Designing an antibody Fv against a DUF6129 domain-containing protein

This site on a DUF6129 domain-containing protein from Betaproteobacteria posed a mixed chemical problem: a run of aspartates, scattered arginines and nonpolar side chains all had to be met by one set of antibody loops. No binding measurements lie behind this account; every structure and effect is a prediction.

Target sequence: MISNDILGAVAAMVSEQGAGEAVVSTMRVRWPNLRFTYCSDDDMPPRLGPALTGPGFNLYLIANGDHCLALTKDPDVAIGVVVAEVVED

Starting Fv: VH: QVQLQESGPGLVKPSQTLSLTCTVSAYSITSGYTWNWIRQHPGKGLEWIGYISYRGRIRYNPSLKSRVTISRDTSKNQFSLKLSSVTAADTAVYYCARIAIWSDDESWGQGTTLTVSS VL: DIQMTQSPSSLSASVGDRVTITCRASQNIDFILAWYQQKPGKVPKPLIYSASRLHSGVPSRFSGSGSGTDFTLTISSLQPEDVATYFCHQLMSMPYTFGAGTKLELK

Predicted structure:
Amino acid sequence: MISNDILGAVAAMVSEQGAGEAVVSTMRVRWPNLRFTYCSDDDMPPRLGPALTGPGFNLYLIANGDHCLALTKDPDVAIGVVVAEVVED
Amino acid sequence: QVQLQESGPGLVKPSQTLSLTCTVSAYSITSGYTWNWIRQHPGKGLEWIGYISYRGRIRYNPSLKSRVTISRDTSKNQFSLKLSSVTAADTAVYYCARIAIWSDDESWGQGTTLTVSS
Amino acid sequence: DIQMTQSPSSLSASVGDRVTITCRASQNIDFILAWYQQKPGKVPKPLIYSASRLHSGVPSRFSGSGSGTDFTLTISSLQPEDVATYFCHQLMSMPYTFGAGTKLELK
């Protein structure tokens, strides 16, 4: 389960430190029971909307799927967050 | 079903510019995903060259960045690769691919062999 | 750059064997890894995305596992048509990089 409080805290960290592996590594220390990953927003499925939109990034939710981690829109089954960088022109 | 097809010259002389085009059918290159160029050297592994995203954003492998240009023609649903100043080291099979890391939507072209020879 | 190390570089197995191929990333790539099958003269065929998700049309004898730096492709019961070279590919950090491949042959 990923609460709005957790999403808000993650968003604040990305806003302050910038999207990248460095901020995601800090998140893993703060929430050791959650999964965090980083990628470009270019790699996200076009039909899946973000759970939270921020300046220069989007956040998406991860859940346990069949045999693997999968993207979800349901915060109740979510076990992690994708920090997706939106590169501005 | 999306289909990708490479086209290009097959043989290029050293110091010339390689130009390849990928024609995409059954999916608009502006609707999603990244549109990639990947090459495979004879008897060796695969090397990612770069992509143009559905939004038009371009990324290159830093090892090739000084010589590579990727572009698209959205009216023809095509994206293209130019590689300048080619040498024998650029001889490879060149693939175009729609890459999707979160779904089973990945699709590759058949590949086109480029030989750099004098 | 993230280096992808595959092992073994080649192996021989009999029809019906369980086959395991490994891929190790030099840095954490979470689960952002794909597996490909390539037969001689053919294009690489996507098998697995997101470390463990099967592509459509891929036989259920194929499975993938792992996260972080260590990943495994398993064929539960080898078939003659599975003779190929297998590659892993990380898609977390640019430049995206491939393993050198594992050549699988029949005994």
């Amino acid at each position: 389960m990923i609460s709005n409080d957790i999403l808000g805290a993650v968003a604040a960290m990305v806003s302050e430190q910038g999207a990248g592996e460095a901020v995601v590594s800090t998140m893993r220390v703060r929430w050791p029971n959650l999964r965090f990953t980083y990628c470009s927003d270019d790699d996200m499925p076009p039909r899946l909307g973000p759970a939270l939109t921020g300046p220069g990034f989007n956040l998406y939710l991860i859940a346990n799927g069949d045999h693997c981690l999968a993207l979800t829109k349901d915060p109740d089954v979510a076990i992690g967050v994708v920090v997706a960088e939106v590169v501005e022109d | 079903q999306v289909q990708l097809q490479e086209s290009g010259p097959g043989l290029v002389k050293p110091s010339q510019t390689l130009s390849l085009t990928c024609t995409v059918s059954a999916y608009s290159i502006t609707s999603g995903y990244t549109w990639n160029w990947i090459r495979q050297h004879p008897g060796k592994g695969l090397e990612w060259i770069g992509y143009i995203s559905y939004r038009g954003r371009i990324r290159y492998n830093p090892s090739l960045k000084s010589r590579v240009t990727i572009s698209r023609d959205t009216s023809k649903n095509q994206f293209s690769l130019k590689l300048s100043s080619v040498t024998a080291a650029d001889t490879a099979v060149y693939y175009c691919a729609r890459i999707a890391i979160w779904s089973d939507d990945e699709s590759w072209g058949q590949g086109t062999t480029l030989t750099v020879s004098s | 750059d993230i280096q992808m190390t595959q092992s073994p570089s080649s192996l021989s197995a009999s029809v019906g064997d369980r086959v395991t191929i490994t891929c190790r990333a030099s840095q954490n790539i979470d689960f952002i890894l794909a597996w490909y099958q390539q037969k001689p003269g053919k294009v690489p065929k996507p098998l697995i995305y997101s470390a463990s998700r099967l592509h459509s049309g891929v036989p259920s004898r194929f499975s993938g596992s792992g996260s972080g730096t260590d990943f495994t492709l398993t064929i539960s019961s080898l078939q003659p048509e599975d003779v190929a070279t297998y590659f892993c590919h990380q898609l977390m950090s640019m430049p995206y990089t491939f393993g050198a491949g594992t050549k699988l042959e029949l005994k």

Binder residues carry H: or L: for the heavy or light chain, and target residues have no prefix. Numbering runs sequentially along each chain, without an antibody numbering scheme.

The first design was H:W102P + L:D30N. In CDR-H3, H:W102 lay against M44, P45, L71 and V82, while L:D30 in CDR-L1 formed a salt bridge with R28 and a hydrogen bond to T37. The variant was predicted to be a far weaker hit than the starting design, and it could not be placed reliably on the target. Proline offers little of tryptophan's surface and asparagine has no charge, so either change could have been responsible.

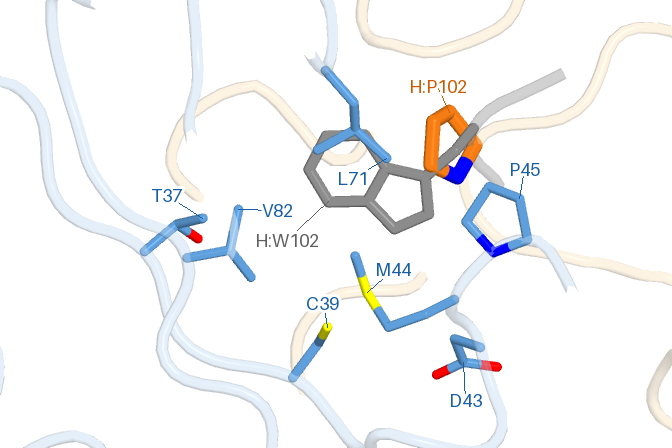
H:W102P, laid onto the earlier design's pose near M44, P45, L71 and V82, with the old side chain in gray, the new one in orange and target residues in blue. In every panel, a dashed line is a polar contact in that particular model; the text counts only contacts that most of the models share.

L:D30Y + L:F31Y changed the same aspartate along with its neighbor, which rested on T37 and L69. The predicted interface was far worse than that of the starting design, again without a dependable pose. Both variants had removed the charge facing R28, which suggested that it mattered, although L:D30 was never mutated alone.

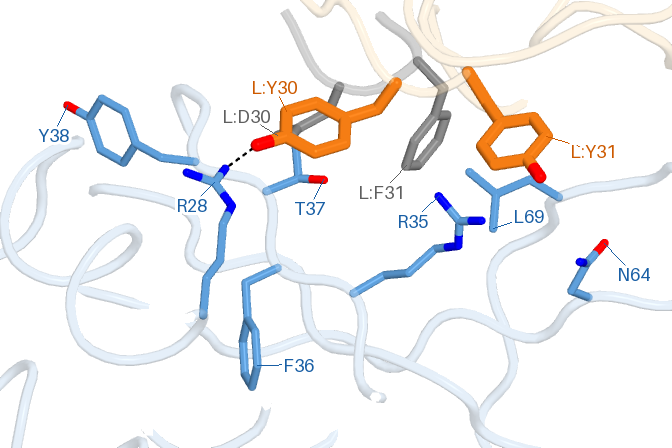
L:D30Y + L:F31Y, with R28, R35, T37 and L69.

H:R57N + L:F31W paired that phenylalanine position with a CDR-H2 arginine, which formed a salt bridge with D42, touched V87 and hydrogen-bonded to its backbone. This variant was predicted to bind better, and it became the best design so far. H:N57 hydrogen-bonded to both D42 and the V87 backbone, while H:Y51 lost its bond to D42. L:W31 reached R35 and I62 as well as T37 and L69. The larger ring plausibly covered this patch more fully, but the gain belonged to the pair.

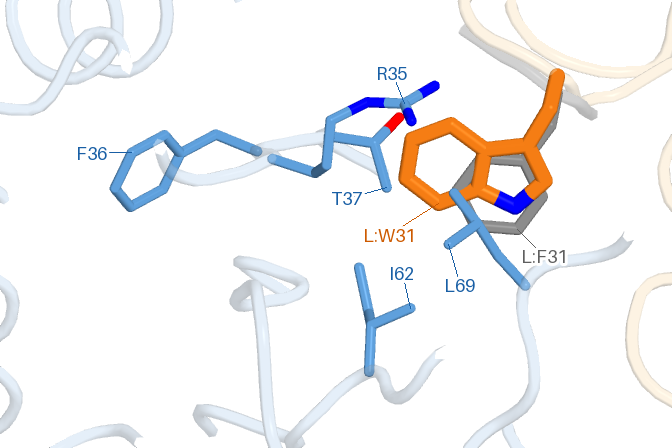
L:F31W, with R35, F36, T37, I62 and L69.

H:Y54I replaced a CDR-H2 tyrosine that leaned on D42. It came out as a weaker predicted hit than the best design so far. The isoleucine made no lasting contact, and H:N57 lost its hydrogen bond to D42 as H:Y51 regained one. The tyrosine may have helped arrange the loop around that aspartate.

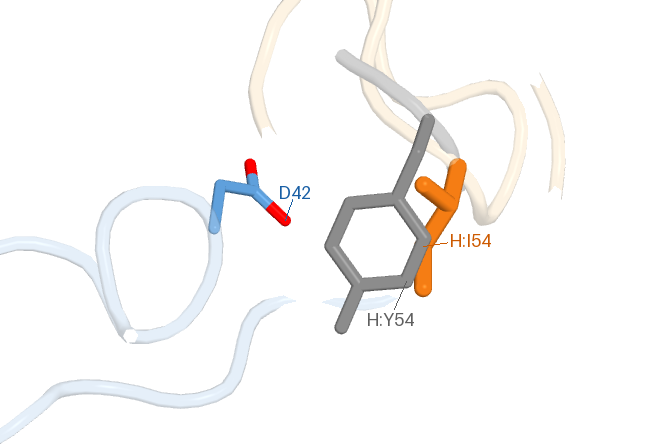
H:Y54I, with D42.

In H:S53R + L:M92H, the serine had hydrogen-bonded to D42, and the CDR-L3 methionine had only grazed E21 and Y38. The modelled interface was worse than that of the best design so far. H:R53 formed salt bridges with D41 and D42, and L:H92 hydrogen-bonded to E21 and the Y38 backbone. However, H:R55 lost its own bridges to both aspartates. The new arginine appeared to displace an existing partner, although the histidine could also have contributed to the loss.

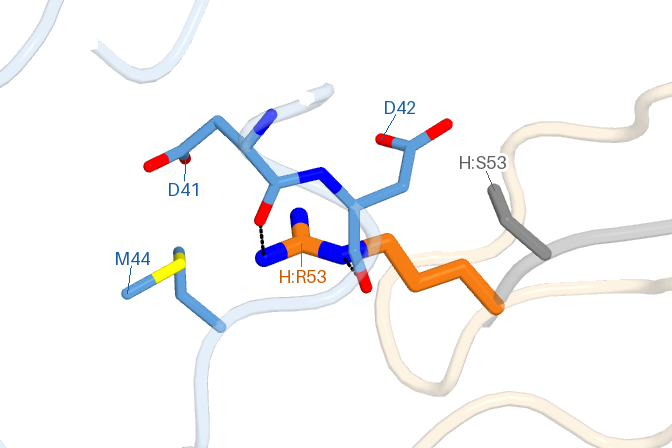
H:S53R, with D41, D42 and M44.

L:S52T added a methyl group to a CDR-L2 serine that hydrogen-bonded to the H67 backbone and sat against C68 in a target loop. The variant was expected to bind about as well as the best design so far, and it was not kept. Threonine only brushed those residues, so the serine's contacts were probably of modest value.

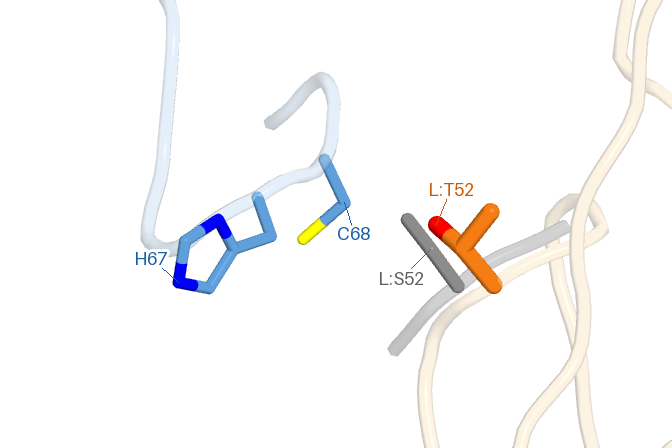
L:S52T, with H67 and C68.

H:D105N neutralized a CDR-H3 aspartate in marginal contact with R47. The prediction was a hit comparable to the best design so far, which stayed in place. Asparagine had no persistent partner on the target, suggesting that this charge pairing contributed little at that stage.

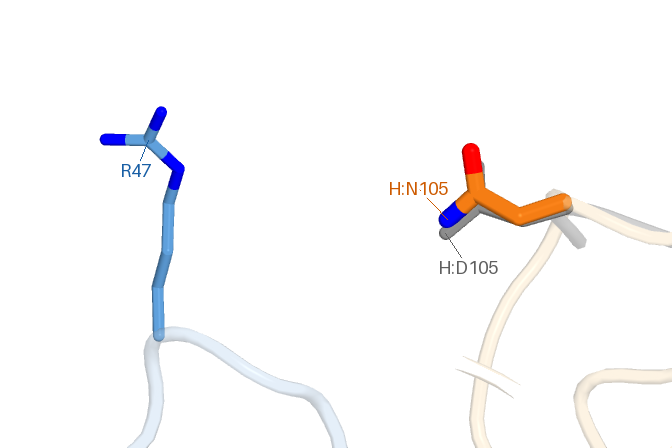
H:D105N, with R47.

L:R53N shortened a CDR-L2 arginine that lay against C68. The predicted interface was better than that of the best design so far, and the mutation was carried forward. Asparagine touched the same cysteine, so the contacts did not explain the gain. A compact, neutral side chain may have suited a spot where arginine had no salt bridge to offset the cost of confining it.

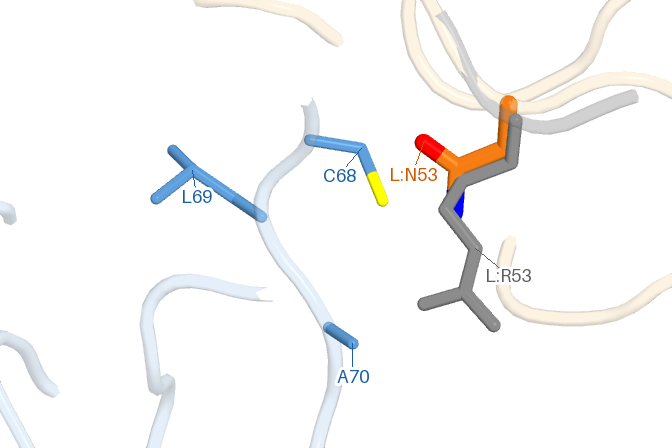
L:R53N, with C68, L69 and A70.

L:Y96R altered a CDR-L3 tyrosine that by then made only glancing contact with D43. The variant was predicted to bind much like the best design so far and was set aside. Arginine formed a salt bridge with D43, but H:Y33 lost contact with P46, and H:N57 and H:I58 lost contacts with D89. Those losses may have cancelled the benefit of the new ion pair.

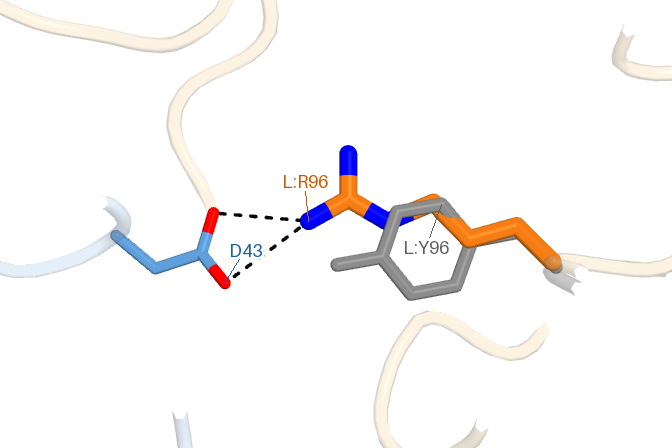
L:Y96R, with D43.

L:N28Y placed an aromatic ring in CDR-L1, where asparagine had just skimmed E21 and R28. In the prediction it was a weaker hit than the best design so far. The tyrosine settled against R28, an added contact that did not account for the decline. Bulk beside the arginine that paired with L:D30 may have been awkward to accommodate.

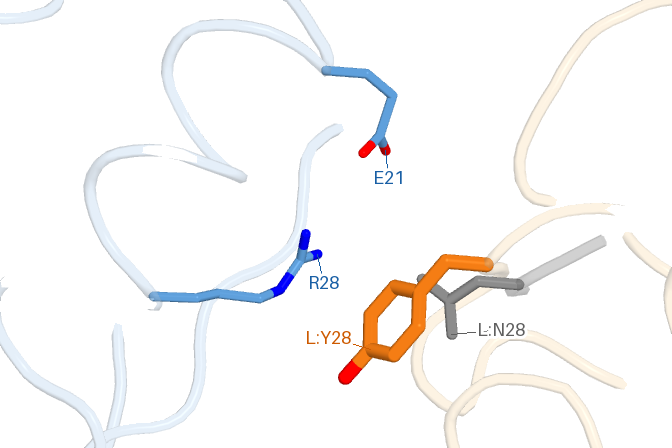
L:N28Y, with E21 and R28.

H:G56N + L:W31Y changed a CDR-H2 glycine that scarcely reached D89, together with the tryptophan covering R35, T37, I62 and L69. The modelled interface was about equal to that of the best design so far, and the pair was not adopted. H:N56 remained at the fringe of D89. L:Y31 kept R35 and L69 and hydrogen-bonded to T37, which L:I32 now also touched, but it no longer reached I62. This design alone could not distinguish two neutral changes from two opposing ones.

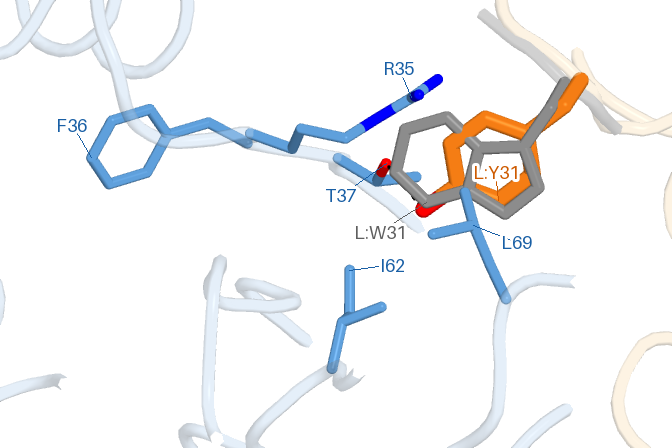
L:W31Y, with R35, F36, T37, I62 and L69.

H:G56N was then made by itself, replacing the glycine near D89 with L:W31 left in place. This variant was predicted to bind better and became the best design so far. Asparagine still had only a faint contact with D89, so any benefit was presumably indirect, perhaps through the shape of the loop. The comparison also implied that L:W31Y had cancelled this gain, and that tryptophan suited its patch better than tyrosine.

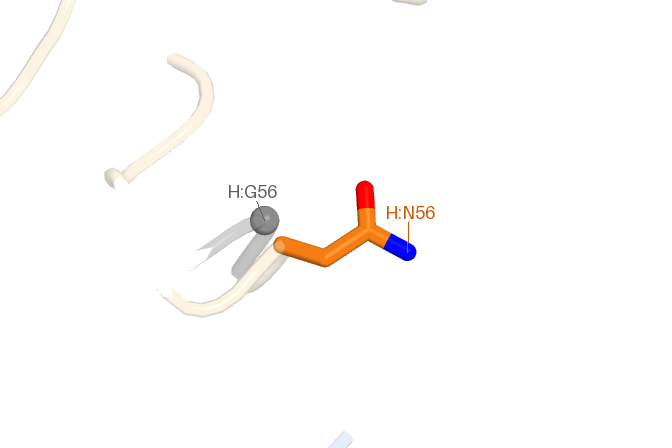
H:G56N, with no target residue close enough to be drawn.

H:Y54E introduced an acid in place of the tyrosine, now only lightly touching D42. It was predicted to be a far weaker hit than the best design so far. Glutamate found no stable contact, H:S53 lost its hydrogen bond to D42, and H:D105 lost the salt bridge it had by then made with R47. As with isoleucine, H:Y51 moved onto D42. Both results fitted a supporting role for the tyrosine, with repulsion from D41 and D42 probably adding to the penalty here.

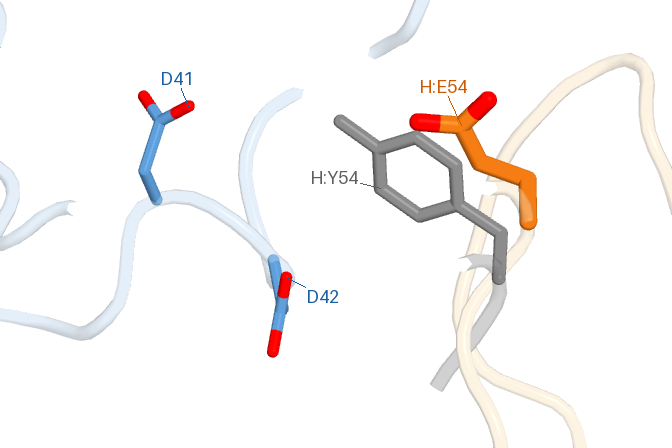
H:Y54E, with D41 and D42.

L:S93F + L:Y96R combined two CDR-L3 changes, at a serine with no regular target contact and at the tyrosine grazing D43. The predicted interface was worse than that of the best design so far. L:R96 again bridged to D43 while H:N57 and H:I58 lost contacts with D89, and L:F93 only brushed E21. Since L:Y96R alone had been neutral, the poorly partnered phenylalanine was the likelier cause, although that earlier design had lacked H:G56N.

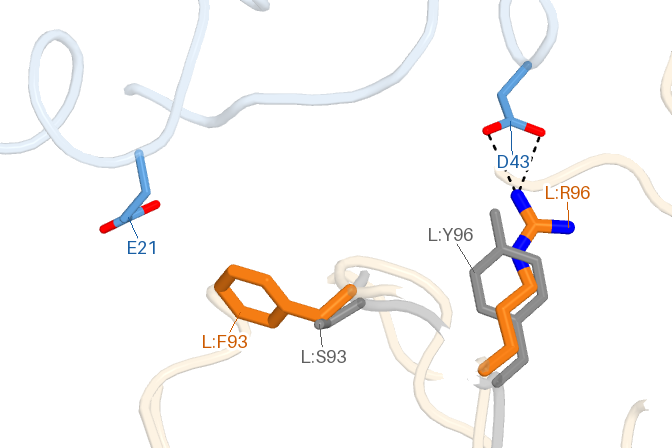
L:S93F + L:Y96R, with E21 and D43.

H:R55Y + L:L54I exchanged the CDR-H2 arginine that bridged to D41 and D42, along with a CDR-L2 leucine that did not engage the target. The variant was predicted to bind far worse than the best design so far. H:Y55 hydrogen-bonded to D42 but could not replace the salt bridges, and both the H:S53 bond to D42 and the H:N57 contacts with D89 disappeared. L:I54 stayed clear of the target, so losing the arginine was the more plausible cause, though it was not isolated.

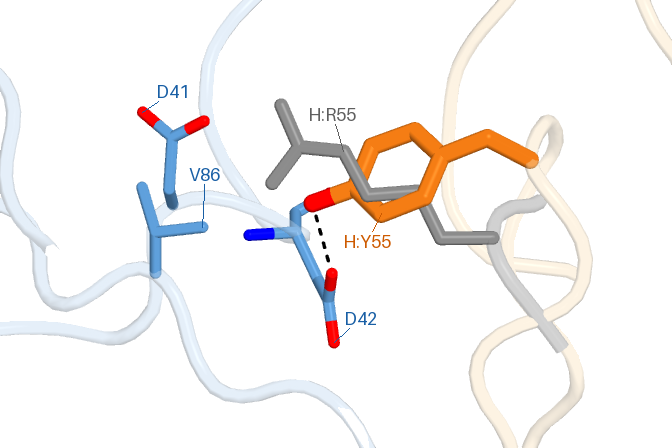
H:R55Y, with D41, D42 and V86.

The best design overall carried H:G56N + H:R57N + L:F31W + L:R53N. It was predicted to bind far better than the starting design, with a confidently modelled interface.

Final Fv: VH: QVQLQESGPGLVKPSQTLSLTCTVSAYSITSGYTWNWIRQHPGKGLEWIGYISYRNNIRYNPSLKSRVTISRDTSKNQFSLKLSSVTAADTAVYYCARIAIWSDDESWGQGTTLTVSS VL: DIQMTQSPSSLSASVGDRVTITCRASQNIDWILAWYQQKPGKVPKPLIYSASNLHSGVPSRFSGSGSGTDFTLTISSLQPEDVATYFCHQLMSMPYTFGAGTKLELK

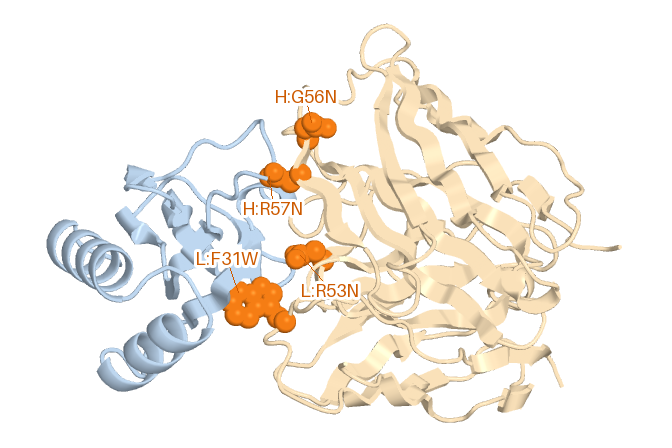
The whole final complex, with the target in pale blue, the binder in pale orange and the side chains that differ from the start as orange spheres.

The predictions favored meeting D41 and D42 with an arginine at H:R55, supported by small hydrogen-bonding side chains at H:S53 and H:N57 and by the ring of H:Y54. They also favored asparagine at H:N56, in a loop where H:N57, H:I58 and H:R59 held the target's C-terminal D89. Large aromatics suited the two nonpolar patches, with H:W102 over M44, P45, L71 and V82, and L:W31 over I62, L69 and the strand from R35 to T37. The best models kept an acid at L:D30 facing R28 and a compact, neutral L:N53, which ultimately hydrogen-bonded to the L69 backbone.

The changes to avoid, on these predictions, were an acid beside D41 and D42, bulky rings at the light chain's rim near E21 and R28, and probably any loss of H:R55, H:W102 or L:D30, though those three were changed only in pairs. Extra arginines facing the aspartate run brought no predicted gain, and their new salt bridges came with the loss of existing contacts.